Mutations in a nanobody designed against an Immunity protein 45 domain

The target is an Immunity protein 45 domain-containing protein from Comamonadaceae.

Target sequence: MSTKEPAIGGVKASWSPLSSWPSTLIYRGTVFRCLKAVWPYENVVDFMVVVDHESPCGFAFIVTTGYKAGHILVKLPVDARAPNAQALSTDWIIANWAYWIYPECPVECVRVIENYPSEVQIEDAALSAPRGLQMK

Starting nanobody sequence, numbered sequentially rather than by an antibody scheme: QVQLQESGGGSVQAGGSLRLSCVASGSSISGYAMDWYRQAPGKQRELVAGINYAGVIIYGDFVKGRFTISRDNAKNTVYLQMDSLKPEDTAVYYCAARASFFLAGPGEYWGHGTQVTVSS

Predicted starting complex, target first:
């Protein structure tokens, strides 16, 4: 079933501003798209939340785009974890973005999606929305 | 690898001041986030102040404007100016370095700590 079919799961995943993310929780697999990146190598980078048992909070961010893809960006302190949840706290992430995560991209320039879309259309450039090369 | 050495601790009366220094060797600190932590007997270690490679600064809530963190990359040193000291500030103070994602490999390095004692 392609994403062009209206009958099943036809809602496209869409990027939302981090500053207005509707949930108090950020789960594993969530992607942060930074619309500003460290010059001169990239102008957009993505970080994905992954499970990391070596991190104090049980999660880490991994770079998923560009020549640094596969690197662990940061291991967050225990305070990043939401109380009594297997998730990060949205408020903590916003408040601590510049110190702990990626100061080169202001928090207001960060977009969030719960996961990369699972459907891919070979001929459809719209499926490149999670990819940084299509974002301008 | 980075080695960190704290100095400047000691005993002071309440209301007094101390300046802690953390000198790094083995690598430049310019690519590191530099933190001060403290631990009092019977308590968990807590963040006092941090300054990251981008110059962004954070303070623990208990600091309330009394402490100032700074760095001097030319001297490979981080400072904590501690003013208006209170007895509850009594603790061992530790310097820590956390590698920048872009500038250094993974790693977290700690000093041996310096004792600060504030008497009433």

Nothing here has been measured in the laboratory; all structures and effects on binding are computed predictions.

The first mutant carries G50L, in CDR2 of the binder, where the glycine only grazes target Y99. It is predicted to engage the target far less strongly than the starting design, which remains the running best. The model cannot place the mutant on the target with confidence. Glycine has no side chain, and a branched leucine probably takes up room that Y99 needs.

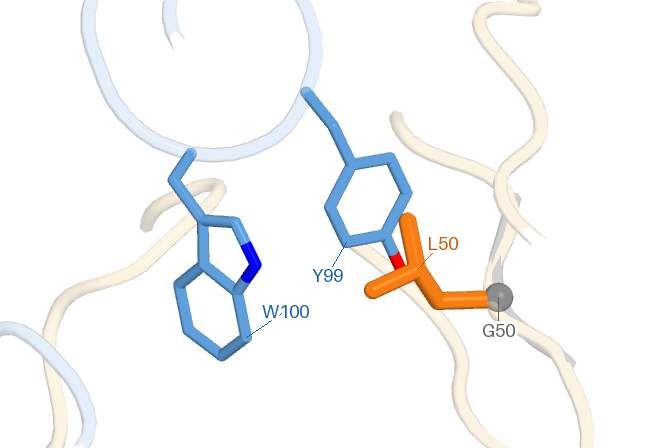
G50L laid onto the earlier design's pose near target Y99 and W100, with the old residue in gray, the new side chain in orange and target residues in blue. The close-ups each come from a single predicted structure, whose polar contacts are dashed; the discussion ignores those that don't recur across predictions.

The binder is next altered by G50R, which puts a long, positively charged side chain at the same point of light contact with target Y99. Its predicted grip on the target is greatly loosened. No reliable binding pose emerges. Arginine is flexible, but it seems no easier to accommodate here than leucine.

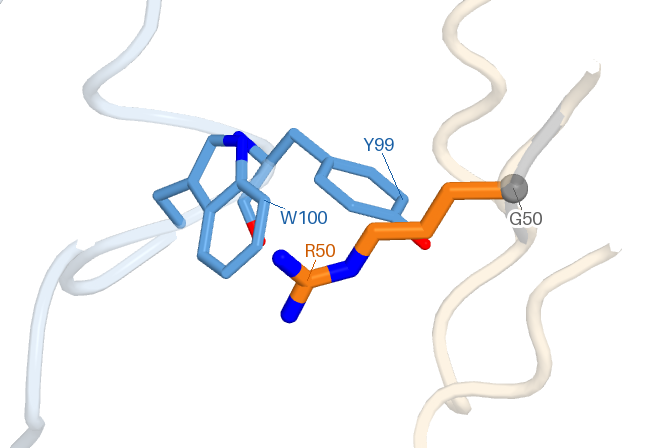
G50R laid onto the earlier design's pose, with target Y99 and W100.

G50A adds just a methyl group to the glycine beside target Y99. In silico, the mutant's affinity declines sharply relative to the running best. Its placement on the target is again uncertain. That even alanine has this effect suggests there is no spare room, or that the backbone needs a shape only glycine adopts easily.

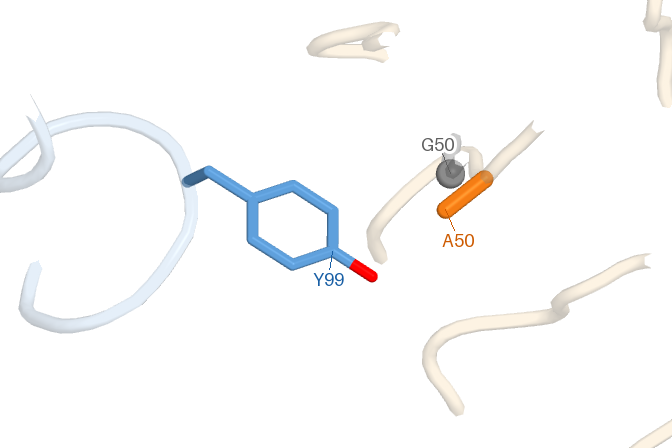
G50A, with target Y99.

R98E reverses the charge of a binder CDR3 residue that lies against target W100. The model's output is severely impaired binding. The mutant has no dependable pose. Arginine can lay its long chain and flat, positive tip along an indole ring, and the shorter, negative glutamate is probably a poor substitute on both grounds.

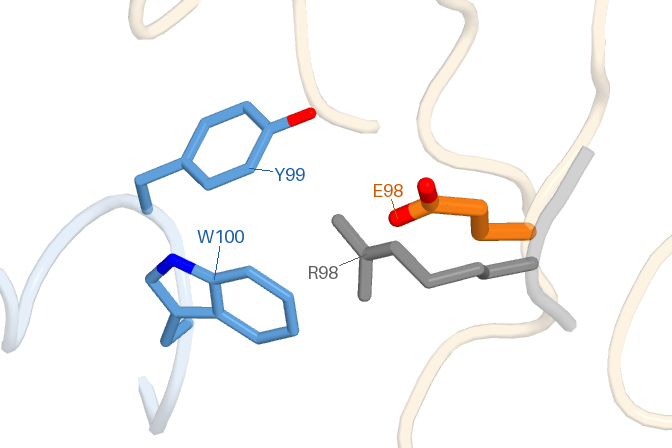
R98E, with target Y99 and W100.

G50W replaces the glycine that brushes target Y99 with the largest aromatic side chain. With this mutation, the binder is expected to bind much less strongly. The model finds no convincing arrangement of the two proteins. Tryptophan could in principle stack with a tyrosine, but that is unlikely to help where even a methyl group is not tolerated.

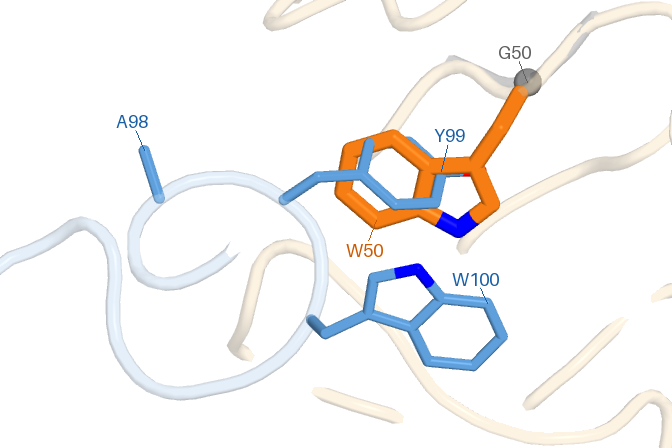
G50W laid onto the earlier design's pose, with target A98, Y99 and W100.

F102L swaps an aromatic ring for an aliphatic side chain in CDR3, where binder F102 rests against target Y102. The mutant's affinity is estimated to be close to that of the running best, and the mutation is not kept. The leucine makes only glancing contact with target K68 and L73. The ring's contact with Y102 therefore appears dispensable in this design.

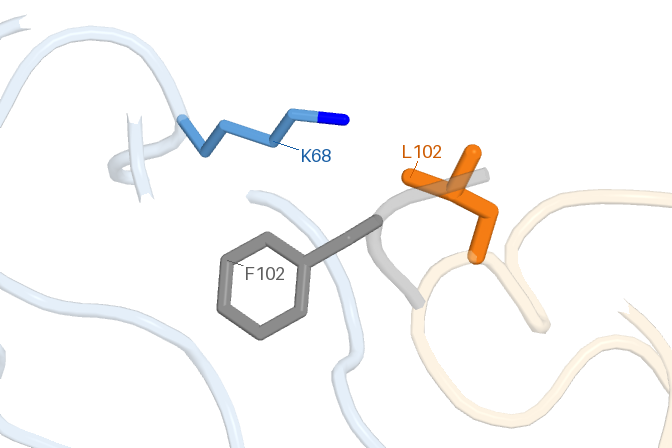
F102L, with the old binder laid onto the new pose and target K68 drawn.

Y53H changes a binder CDR2 residue that sits against target P103 and E104 and hydrogen bonds to E104. The mutant is predicted to engage the target more strongly and becomes the running best. H53 keeps the contact with P103 and the hydrogen bond, but no longer packs against E104. The smaller, polar ring may suit the neighbouring carboxylate better, although the contacts alone do not explain the gain.

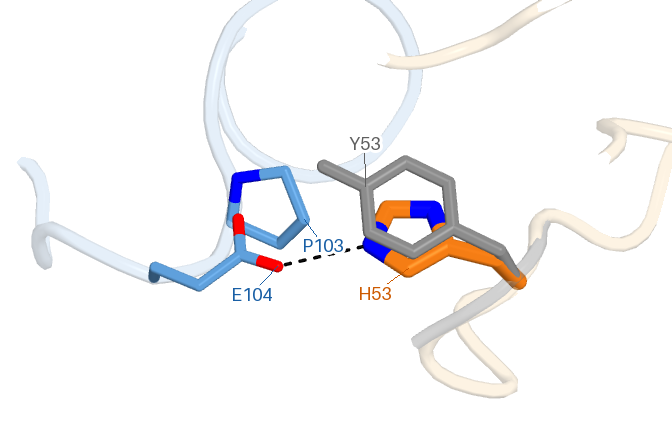
Y53H, with target P103 and E104.

The binder is then altered by P106Y, at a CDR3 proline that has no consistent contact with the target. Its modelled grip is tightened, and the mutation is carried forward alongside Y53H. Y106 lies across target I72, V74 and K75, along a strand and the loop leading into it. Binder F102 also gains contacts with target V38 and E104, and the backbone of binder L103 forms a hydrogen bond to target K68. The tyrosine probably helps both by covering a largely nonpolar surface and by settling the rest of CDR3.

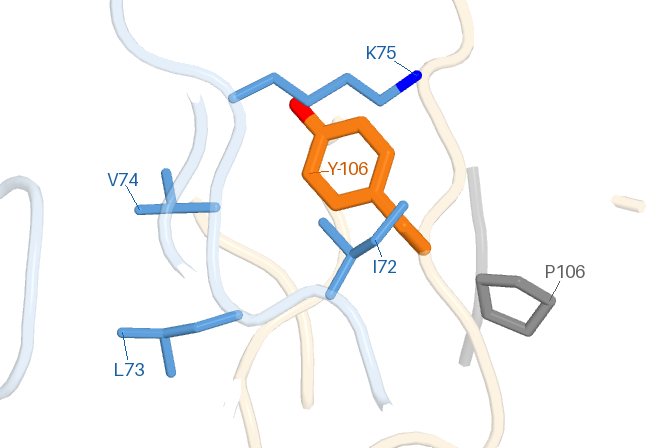
P106Y, with target I72, L73, V74 and K75.

S28T adds a methyl group to a binder CDR1 serine that makes no lasting contact with the target. The mutant's computed affinity is on par with the running best, so the serine stays. The threonine makes no lasting contact either, as fits a conservative change away from the interface.

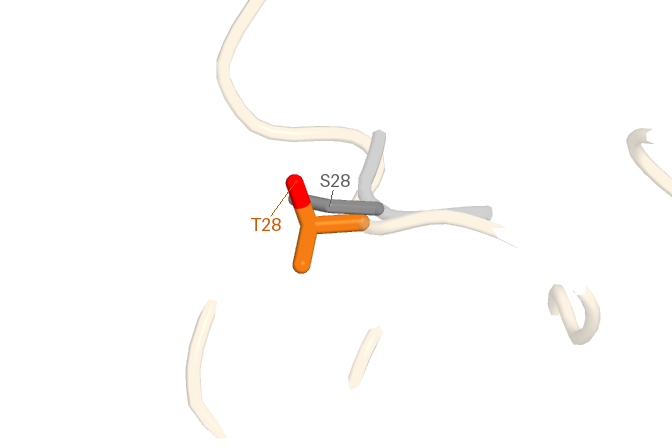
S28T, with no target residue close enough to be drawn.

Y106G removes the binder side chain that covers target I72, V74 and K75. The model reports impaired binding, and Y106 is retained. The glycine does not hold any contact with the target, and binder F102 loses touch with target V38. This suggests that the benefit of P106Y comes from the tyrosine itself and not merely from removing a proline.

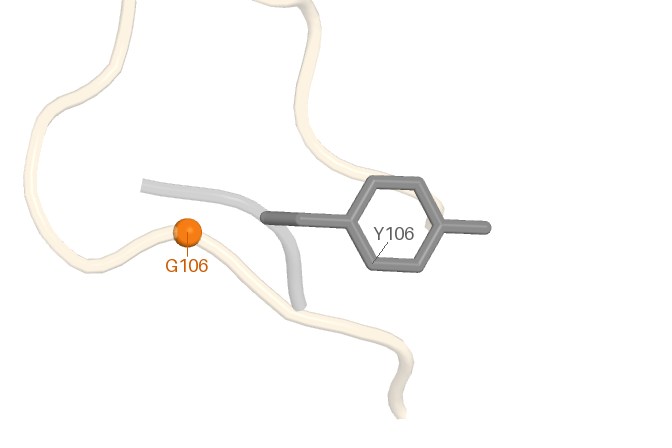
Y106G, with the old binder laid onto the new pose and no target residue close enough to be drawn.

The next mutant combines I58L and F101I. In the running best, binder I58 in CDR2 contacts target Y99, while binder F101 in CDR3 reaches target F47, V63, K68, L73 and Y102. With both mutations, the binder is expected to bind more strongly, and the pair is carried forward. L58 still lies against Y99, and I101 confines itself to the strand residues V63 and L73. A compact aliphatic side chain may fit that hydrophobic patch more neatly, or leucine may sit better on Y99. Because the mutations are made together, neither can be given the credit.

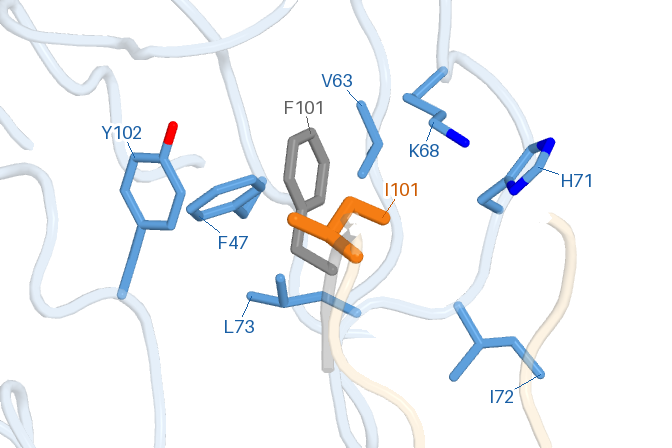
F101I, with target F47, V63, K68, H71, I72, L73 and Y102.

Y106G is now made in this updated background, where the tyrosine spans target I72, L73, V74 and K75. The mutant's affinity is estimated to be lower than that of the running best. G106 has no stable contact, and binder I101 loses target V63. Binder F102 moves from target V38 and E104 to F47, K68 and L73. These replacement contacts apparently do not make up for the tyrosine, which seems to position its CDR3 neighbours as well as cover the strand.

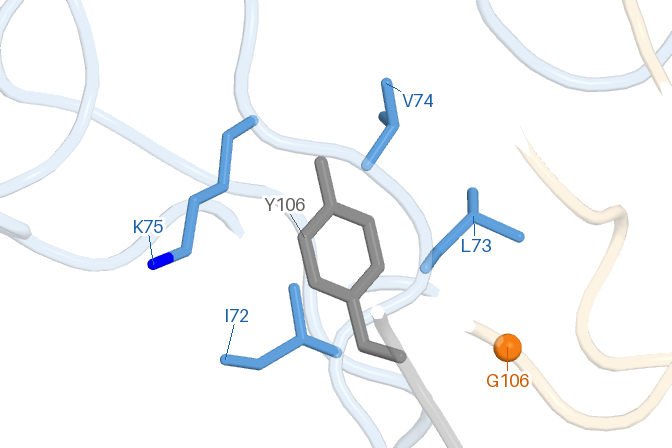
Y106G, with target I72, L73, V74 and K75.

D35F replaces a binder CDR1 aspartate that hydrogen bonds to target Y99. The mutant is predicted to engage the target far less strongly than the running best. It cannot be positioned reliably. Phenylalanine cannot take over the carboxylate's hydrogen bond, and its ring probably also crowds the space around Y99.

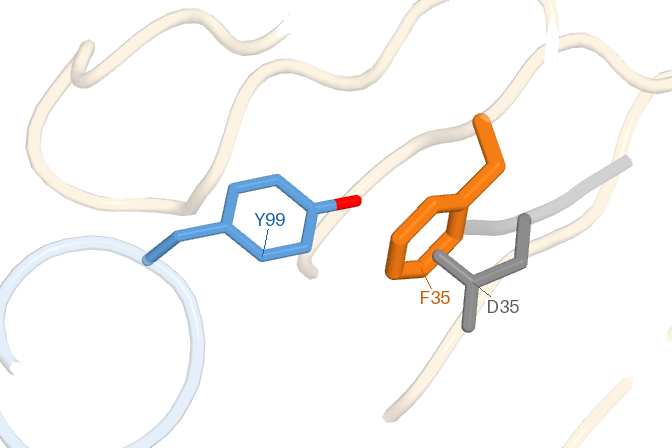
D35F, with target Y99.

The binder is altered by Y106A, which trims the side chain lying over target I72, L73, V74 and K75 to a methyl group. Its predicted grip is loosened. The alanine makes no persistent contact. Binder I101 trades target V63 for H71, and binder F102 trades target V38 and E104 for K68 and Y102. Alanine is less flexible than glycine yet also falls short, so the missing ring is a likelier cause than a floppy backbone.

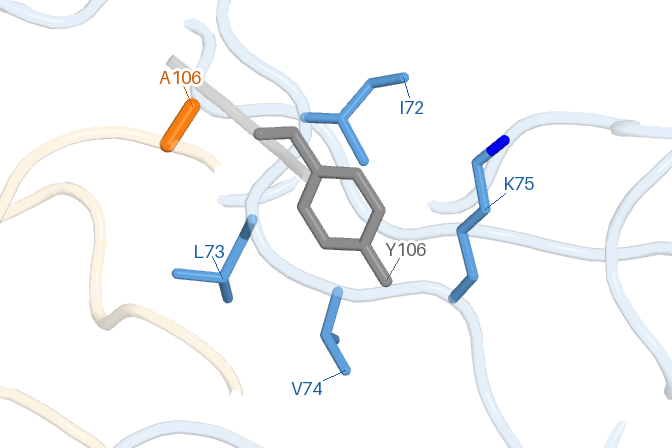
Y106A, with target I72, L73, V74 and K75.

V56A shortens a binder CDR2 residue that nestles against A98 and Y99 in a target helix. In silico, affinity drops steeply relative to the running best. A56 still touches Y99 but no longer reaches A98. Binder H53 gains packing with target E104, binder F102 shifts from target V38 and E104 to F47 and K68, and the backbone hydrogen bond from binder L103 to target K68 disappears. The valine's branches probably help seat the binder on the helix, so that losing them is felt as far away as CDR3.

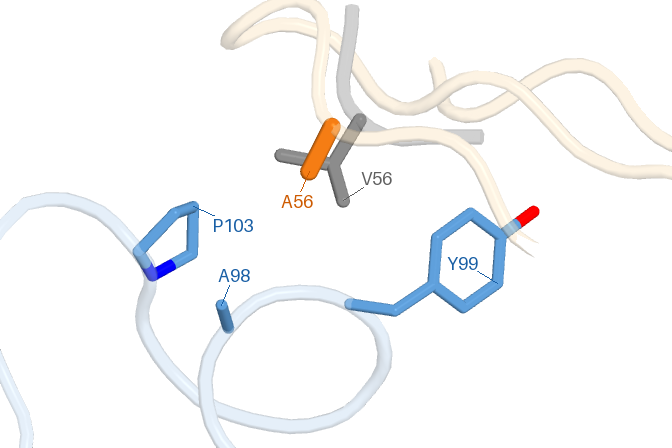
V56A, with target A98, Y99 and P103.

N52T changes a binder CDR2 asparagine that hydrogen bonds to the backbone of target A98 and Y99 and also rests on Y99. The model's output is greatly impaired binding. No trustworthy pose is found. Threonine is polar too, but its short, branched side chain probably cannot reproduce the reach and geometry of the amide's hydrogen bonds.

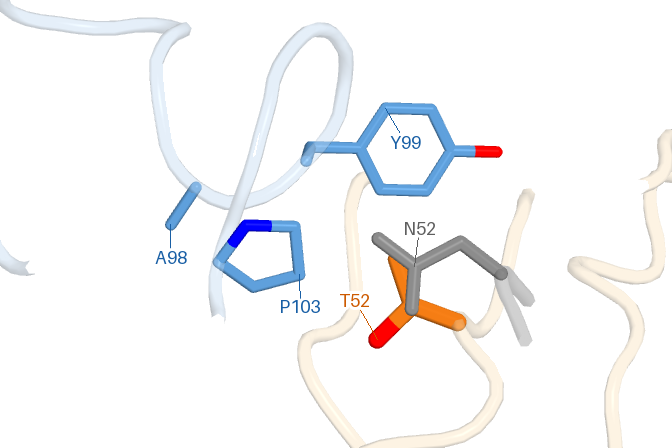
N52T, with target A98, Y99 and P103.

L58D introduces a negative charge where the binder's leucine leans on target Y99. With this mutation, the binder is expected to bind less strongly, and L58 is retained. The aspartate still contacts Y99, so the difference likely lies in the kind of contact. Isoleucine and leucine both offer the ring a nonpolar surface, whereas a carboxylate is costly to shield from water.

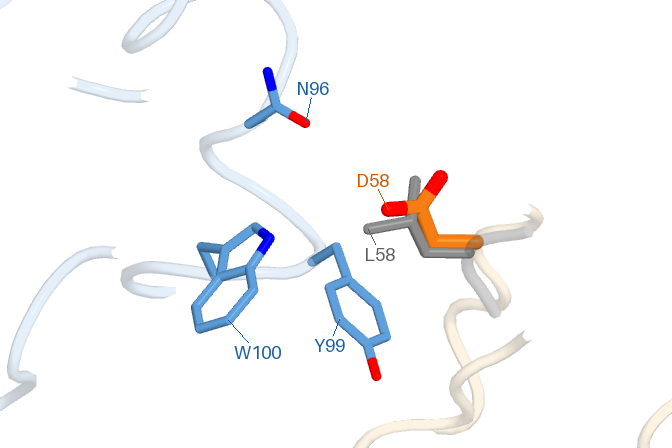
L58D, with target N96, Y99 and W100.

G50D places a short acidic side chain at the binder glycine that skims target Y99. The mutant's affinity is estimated to be far lower than that of the running best. The model gives it no credible pose. Aspartate fares like leucine, arginine, alanine and tryptophan here, which points to a constraint of space or backbone shape more than one of charge.

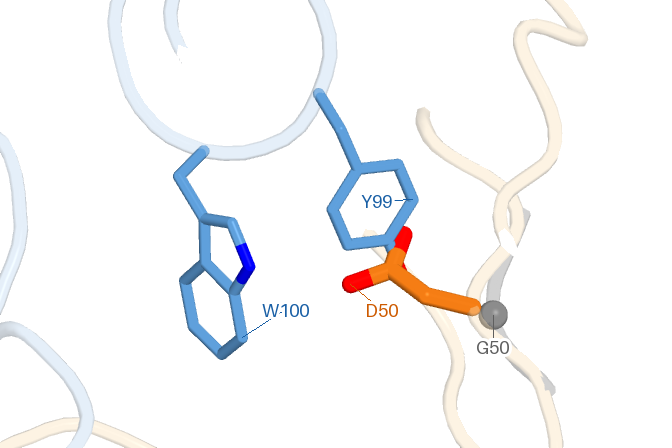
G50D laid onto the earlier design's pose, with target Y99 and W100.

The best design overall carries Y53H, I58L, F101I and P106Y. It is predicted to bind far better than the starting design, and its interface is modelled with confidence.

Final nanobody sequence: QVQLQESGGGSVQAGGSLRLSCVASGSSISGYAMDWYRQAPGKQRELVAGINHAGVILYGDFVKGRFTISRDNAKNTVYLQMDSLKPEDTAVYYCAARASIFLAGYGEYWGHGTQVTVSS

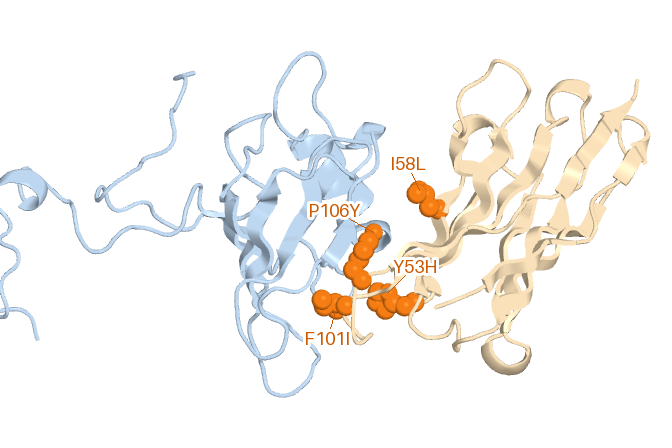
The whole final complex, with the target in pale blue, the binder in pale orange and the side chains that differ from the start as orange spheres.

The predictions favor a binder built closely around target Y99 and its helix. Binder D35, the backbone of I51 and the amide of N52 supply hydrogen bonds there, while V56 and an aliphatic residue at 58 supply nonpolar contact. Binder position 50 is best left as glycine, and R98 is favored against target W100. Nearby, histidine is preferred to tyrosine at binder position 53, where it bonds to target E104 and joins A54 against target P103.

The predictions also favor covering the target's hydrophobic strand surface with CDR3. A large side chain at binder position 106, tyrosine among those tried, spans target I72 to K75. Binder I101 meets target V63 and L73, though its benefit is seen only together with L58, and the backbone of binder L103 bonds to target K68. Binder F102 ends up against target V38, W39 and E104, but leucine is tolerated there in the starting design, and position 28 accepts serine or threonine. The changes to avoid in the binder are adding a side chain at 50, replacing the hydrogen-bonding groups at 35 or 52, shrinking 56 or 106, and placing an acidic residue at 58 or 98.